# Fitting a helical minibinder to an anti-sigma factor antagonist

The chemical problem at this site was to cover a largely nonpolar surface that had charged groups along its edges. Hydrocarbon side chains gain from being buried together only if their shapes agree, while polar groups need partners to replace the water they lose. The target was an anti-sigma factor antagonist, or possibly one domain of it, and the binder was a miniprotein of 82 residues. Nothing here was measured: the structures were computed, and every statement about binding was inferred from them.

Target sequence: MTFTVTHARLDGGRARLRLAGELDLSTAPELTAAIDRLAAEGHRELLLDLTELTFCDSTGIAAFVRGDNLTAAAGGWLRITGATGRVARVLEMTGLADVLCYEADRADPATPAAS

Starting binder: SRAAELFHLLGLFIRILFRRLRRDARQGDPAEAVRRRKRMARRARRRYRRELGDEYAEVVERIFDEILEGVDRTGRELAAAQ

Backbone model:
């Protein structure tokens, strides 16, 4: 198995999606399906935990952008956390680190000043 | 190849940059949105220059000149529409 996504409800109706493995053309549909399912269940605030994600290419990045658009349209947010190594570099090269990163001790994304 | 992947990422960077510019300008101050996106673009130019090296220096500079010009143009258009 080269990619998994699991979720857990957080306080206030937020959801955390833990991504593990490699996010690319063949696996991105699993992420977009999970995001769509959570949105259909009313979750508008999604935190993507990338701690165990080992690879992400431009297809994976496009999936994050799609999720950001979907949640923003619903009045919510999508943020990422935990990226390291190559994945963190890809996020920096696309600029997503500057706009989607979530700091664990900060207020809800509706108040982040970093974007 | 690594260069090909970097140019694919650059394409996505451009899409993200202008999407955020339009979103922020509509929800707030277009001038501030332009300033933030230009800073983001200048940081990205330094990273792409470093990662792609001298072989691609001229094309990277040309691409980012167009990006910065586009940010200014889009900002003017959004401000005028308000």
């Amino acid at each position: 198995m080269t990619f998994t996504v699991t979720h857990a409800r957080l306080d206030g109706g937020r959801a955390r999606l833990r991504l593990a493995g490699e996010l690319d053309l063949s696996t991105a549909p699993e992420l977009t399906a999970a995001i769509d399912r959570l949105a259909a269940e009313g979750h508008r605030e999604l935190l993507l935990d990338l701690t165990e994600l080992t690879f992400c290419d431009s297809t994976g990045i496009a999936a994050f952008v799609r999720g950001d658009n979907l949640t923003a349209a619903a009045g919510g947010w999508l943020r990422i956390t935990g990226a390291t190594g190559r994945v963190a570099r890809v996020l920096e090269m696309t600029g997503l680190a500057d706009v989607l990163c979530y700091e664990a001790d900060r207020a809800d994304p509706a108040t982040p000043a970093a974007s | 190849s690594r260069a090909a992947e970097l140019f694919h990422l650059l394409g996505l960077f451009i899409r993200i940059l202008f999407r955020r510019l339009r979103r922020d300008a509509r929800q707030g101050d277009p001038a501030e949105a332009v300033r933030r996106r230009k800073r983001m673009a200048r940081r990205a130019r330094r990273r792409y220059r470093r990662e792609l090296g001298d072989e691609y220096a001229e094309v990277v500079e040309r691409i980012f000149d167009e990006i910065l010009e586009g940010v200014d143009r889009t900002g003017r258009e959004l401000a005028a529409a308000q």

In the starting model, the binder's helix 1 laid L6, L9, L12, F13 and I16 against a target surface that included I61, V65, M93, T94 and G95. Further along, the binder's R19 met target N69, and its R20 formed a salt bridge with target D68. From helix 2, R43 paired with target D98, while R47 and E51 rested on target M93. Each mutant carried one change and was compared with the running best, which at first was this starting design.

## The patch around target M93, T94 and G95

The first mutant carried F13→M in helix 1, and on this prediction the change would make binding no different. Phenylalanine had lain against target G95, and methionine did the same. Glycine has no side chain, so it leaves the backbone open to a neighbor, and apparently either a flat ring or a flexible nonpolar chain could cover it. F13 was kept.

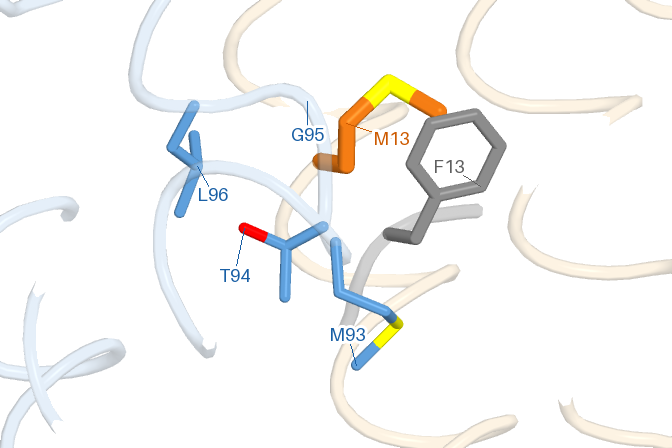
F13→M beside target M93, T94, G95 and L96, with the old side chain in gray, the new one in orange and the target's residues in blue. In every panel, a dashed line is a polar contact in that particular model; the text goes by what most predictions agree on, which may be fewer bonds.

If I had to sum up the prediction for M40→A, in helix 2, in a word, it would be worse. M40 had made no consistent contact with the target, yet with alanine there the binder could no longer be placed reliably. The contacts did not explain this. Methionine may have supported the binder's own fold or filled space at the edge of the interface, and it stayed.

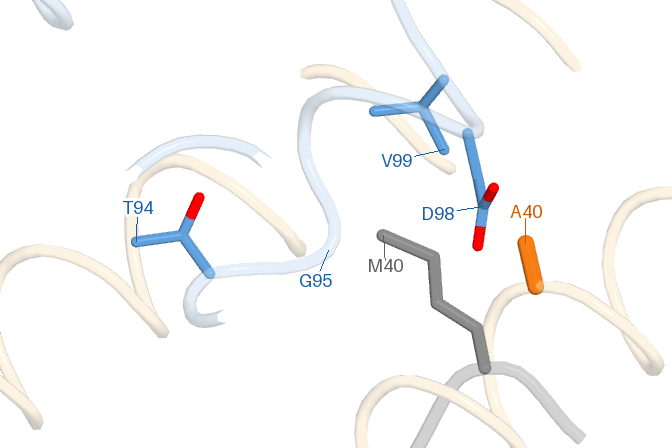
M40→A, shown with target T94, G95, D98 and V99.

I would call L9→A, in helix 1, a heavy loser for predicted binding. Leucine had rested against target S58 and T94, whereas the alanine mutant had no dependable pose at all. Alanine ends at a single methyl group, so it probably could not reach the surface that leucine had covered. The starting design remained the running best.

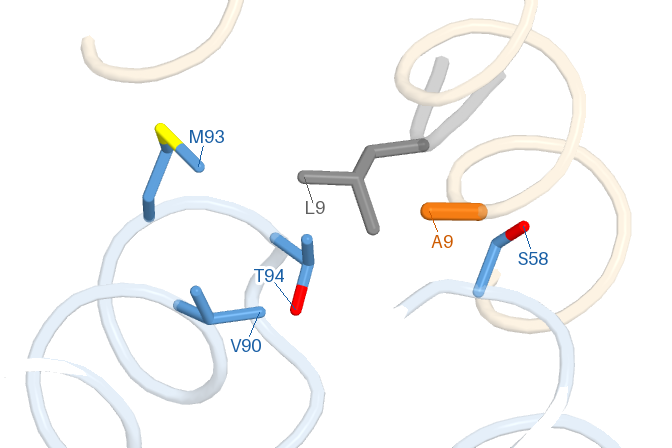
L9→A, shown with target S58, V90, M93 and T94.

## Helix 1 along target V65 and N69

The change I16→V left the design a stronger binder in the prediction. Isoleucine had touched target V65, while valine, though one carbon smaller, met V65, V99 and L100. The binder's R20 also came to lie against L100. Both isoleucine and valine branch at the beta carbon, so the change kept that shape and trimmed its length, which plausibly let the helix settle closer to the nonpolar surface. This mutant became the running best.

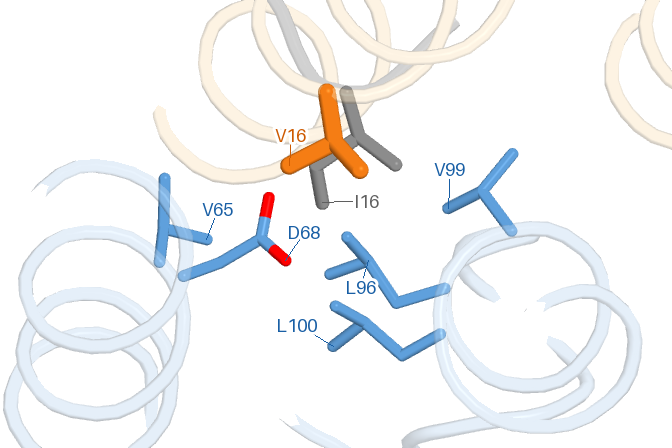
I16→V with target V65, D68, L96, V99 and L100, the old binder laid onto the new pose.

On the next prediction, R19→H would make binding weaker. In the running best, R19 lay along target D68 and N69 and formed a salt bridge with D68. Histidine gave up these contacts and touched A72 instead. Its ring is shorter, stiffer and mostly uncharged at neutral pH, so the likely cost was a polar partnership lost with no new one to replace it. The change was dropped.

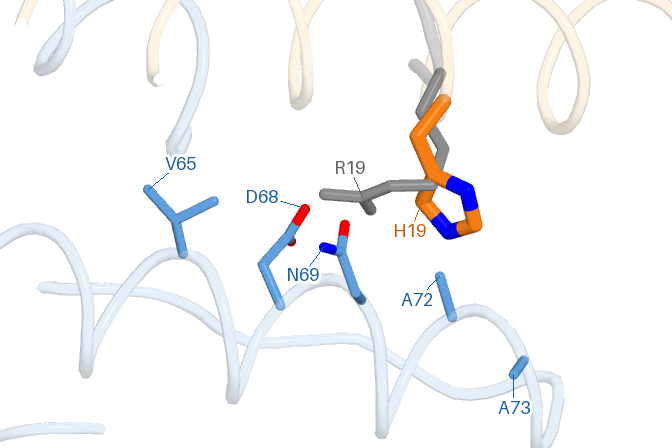
R19→H, shown with target V65, D68, N69, A72 and A73.

Summed up briefly, the computed outcome of R15→F was far better. Arginine had only grazed target V65, whereas phenylalanine sat firmly against it. An aromatic ring offers valine's methyl groups a broad nonpolar face and brings no charge that must stay hydrated.

The binder also shifted on the target. Its E5 traded a hydrogen bond to the backbone of target S58 for a salt bridge with R86. Its L9 left target S58 and I61 and gained M93, and its L12 came against S58. The improvement may therefore have come from the new seating of the helix as well as from the ring itself. F15 joined V16 in the running best.

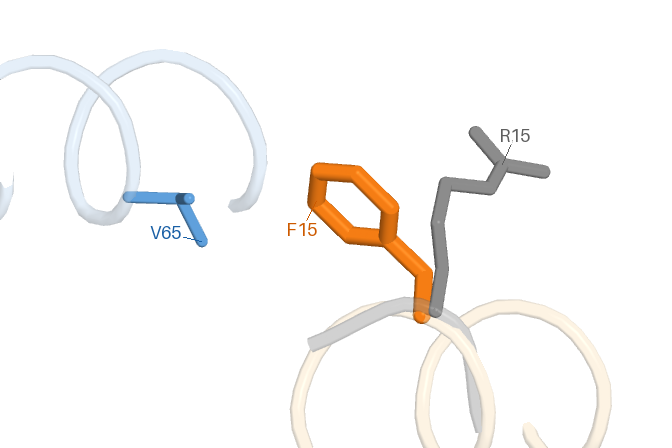
R15→F beside target V65, the old binder laid onto the new pose.

I would call R19→N a winner for predicted binding. In the shifted pose, R19 no longer paired with target D68 and only brushed V65 and N69. Asparagine fitted against V65 and made a hydrogen bond to N69, and the binder's R23 gained a hydrogen bond to the backbone of D68. A short amide, able both to donate and to accept hydrogen bonds, seemed well matched to the amide of N69.

Histidine had been tried here while arginine still held a salt bridge, so the two replacements faced different surroundings. Together they suggested that position 19 did best with a polar partner within reach. N19 was carried forward alongside F15 and V16.

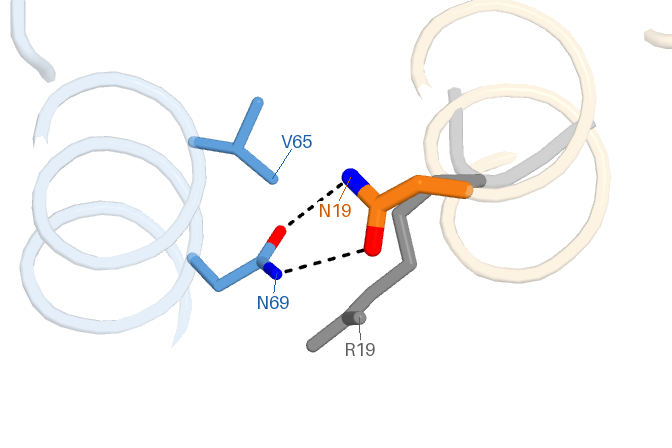
R19→N, shown with target V65 and N69.

The change V16→L left the design a much weaker binder in the model. Valine by then rested on target L96, and leucine touched both L96 and G95. Elsewhere, however, the binder's E5 lost its salt bridge with R86, N19 came away from V65, and R20 lost a hydrogen bond to the backbone of V99. Leucine is larger than valine and branches farther from the backbone, so it may have propped the helix out of position. This reading also fitted valine's earlier advantage over isoleucine, and V16 was retained.

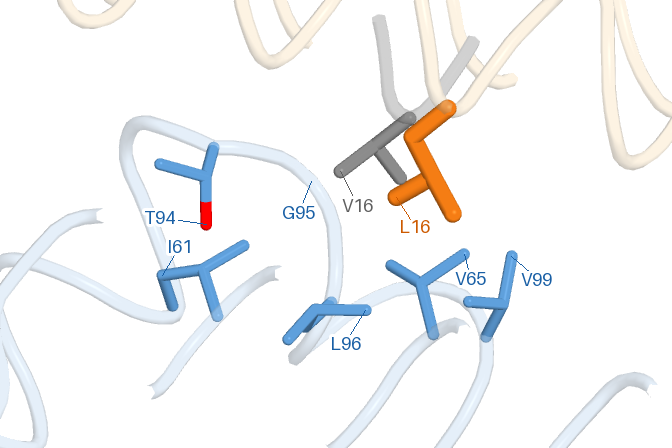
V16→L, shown with target I61, V65, T94, G95, L96 and V99.

## Helix 2 and the adjoining loop

According to the prediction, R50→K in helix 2 would make binding no different. Neither arginine nor lysine kept up a contact with the target. The change preserved a positive charge on a long side chain and had no interaction to disturb. The running best did not move.

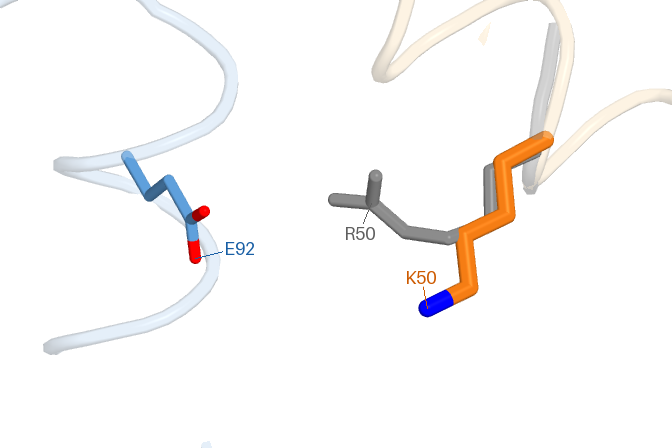
R50→K, shown with target E92.

In a word, the modelled effect of R36→N, also in helix 2, was neutral. Arginine had just skimmed target S115, the last residue of the chain, and asparagine did likewise. So faint a contact apparently depended on neither length nor charge. R36 stayed.

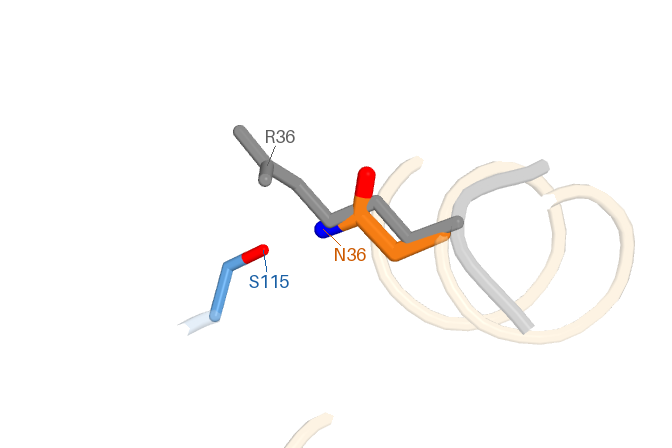
R36→N, shown with target S115.

I would call Y56→H neutral for predicted binding. This position lay in a loop of the binder, where neither ring had any lasting contact with the target. Exchanging a phenol for an imidazole there gave the interface nothing, and the change was not kept.

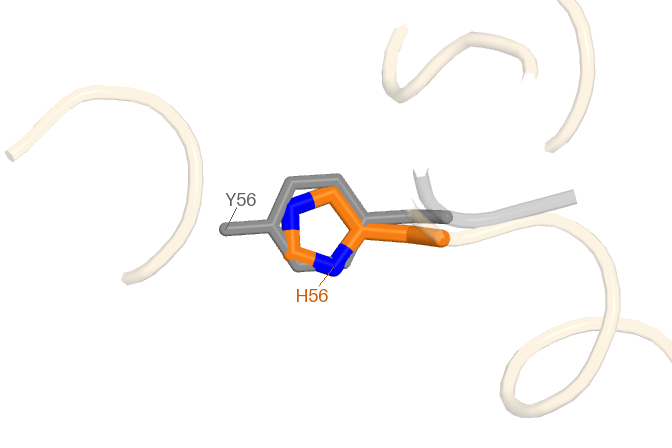
Y56→H, with no target residue close enough to be drawn.

## Contacts and flanks of both helices

The change L12→M, in helix 1, left the design an equally good binder by prediction. Leucine had lain against target S58 and T94, and methionine kept these contacts while extending to I61. The two side chains are similar in size and both nonpolar, and methionine's extra reach may have been offset by the cost of ordering a more flexible chain. L12 remained in the running best.

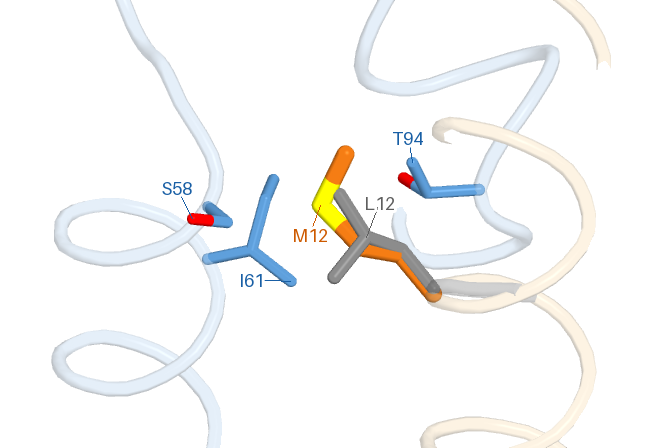
L12→M, shown with target S58, I61 and T94.

As computed, R50→I would make binding no different. Isoleucine, like arginine and lysine, formed no stable contact with the target, although the binder's L9 lost touch with target T94 in this mutant. Even removing the charge had no clear effect, which suggested that position 50 lay outside the working interface. The change was set aside.

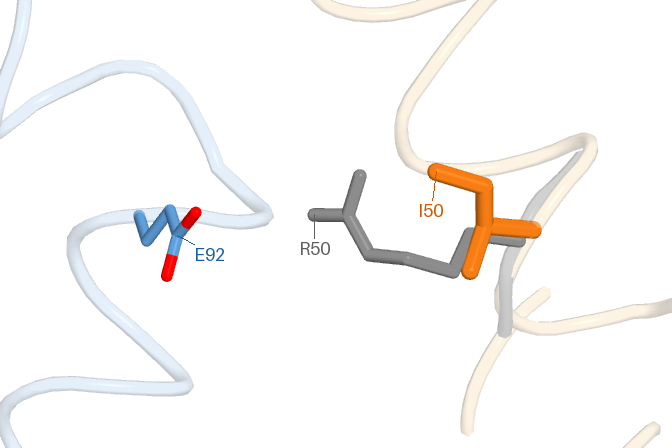
R50→I, shown with target E92.

My one word for the prediction on R36→T would be neutral. Threonine made the same glancing contact with target S115 as arginine had. The salt bridge from binder E5 to target R86 disappeared, as did the contact of binder L9 with target T94, for no evident local reason. That these losses carried no clear penalty was a caution against treating every modelled contact as essential. R36 was again kept.

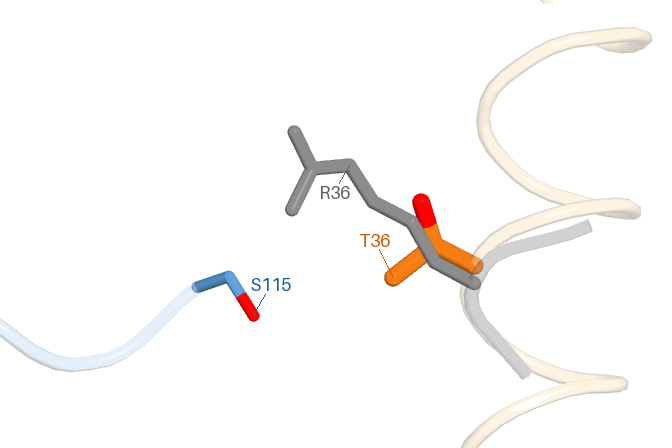
R36→T, shown with target S115.

I would call F15→W, in helix 1, neutral for expected binding. Phenylalanine had covered target V65, and tryptophan covered it too while spreading to A62. The site evidently had room for the larger ring, but covering V65 seemed to supply most of what an aromatic residue could offer here. F15 stayed.

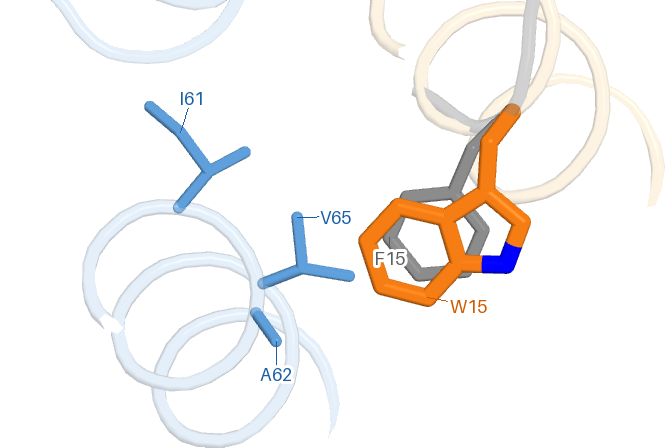
F15→W, shown with target I61, A62 and V65.

The change L9→N left the design an equally good binder in the calculation. Asparagine lay against target M93 and T94, just as leucine had. It is polar but branches at the same carbon as leucine, so shape and reach may have mattered more here than nonpolar character. That would fit the poor result with alanine, although alanine had been tried before the binder shifted. L9 was retained.

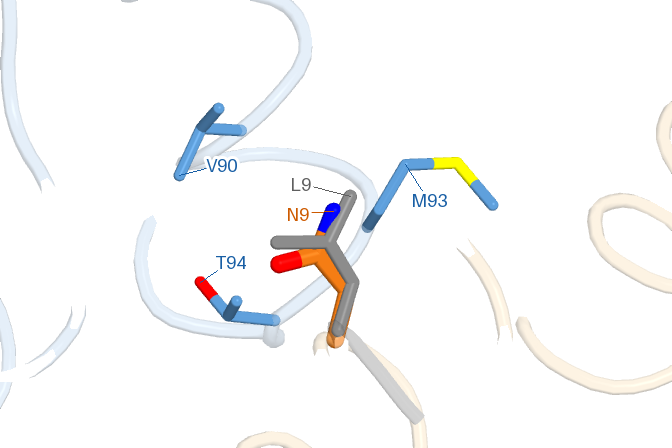
L9→N, shown with target V90, M93 and T94.

## The interface as a whole

The best design overall carried R15→F, I16→V and R19→N, all in helix 1. It was predicted to bind far better than the starting design, and its interface was modelled with confidence.

Final binder: SRAAELFHLLGLFIFVLFNRLRRDARQGDPAEAVRRRKRMARRARRRYRRELGDEYAEVVERIFDEILEGVDRTGRELAAAQ

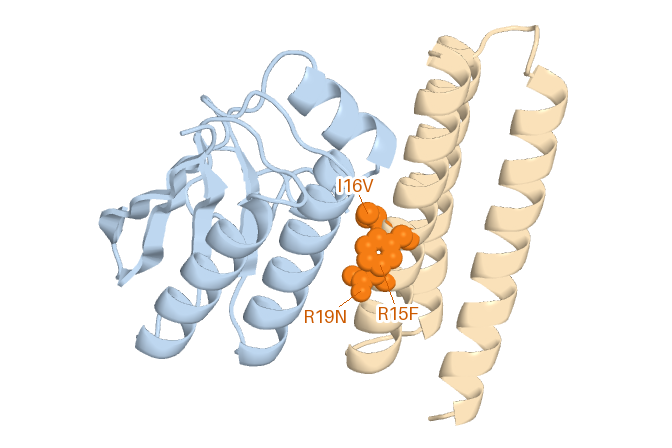
The whole final complex, with the target in pale blue, the binder in pale orange and the side chains that differ from the start as orange spheres.

The predictions favored a closely fitted helix 1, with an aromatic ring at binder position 15 over target V65, a small valine at 16 against L96, and a short amide at 19 bonded to N69. Position 9 accepted leucine or asparagine against target M93 and T94. Nonpolar side chains served at 12, near S58 and T94, and at 13, over G95, with methionine tolerated at either.

Around this core, the binder's M40 lay against target G95, D98 and V99 in the final model. Binder R23 paired with target D68, R43 and R47 with D98, and E5 with R86, while R20 and Y48 made hydrogen bonds to the backbone of V99 and M93, respectively. These polar positions were never changed, so their individual worth remained unknown. The substitutions tried at 36, 50 and 56 made no clear difference.

What the predictions disfavored, in the backgrounds tried, was cutting binder position 9 or 40 back to alanine, placing histidine at 19, leaving arginine at 15, or filling 16 with isoleucine or, above all, leucine.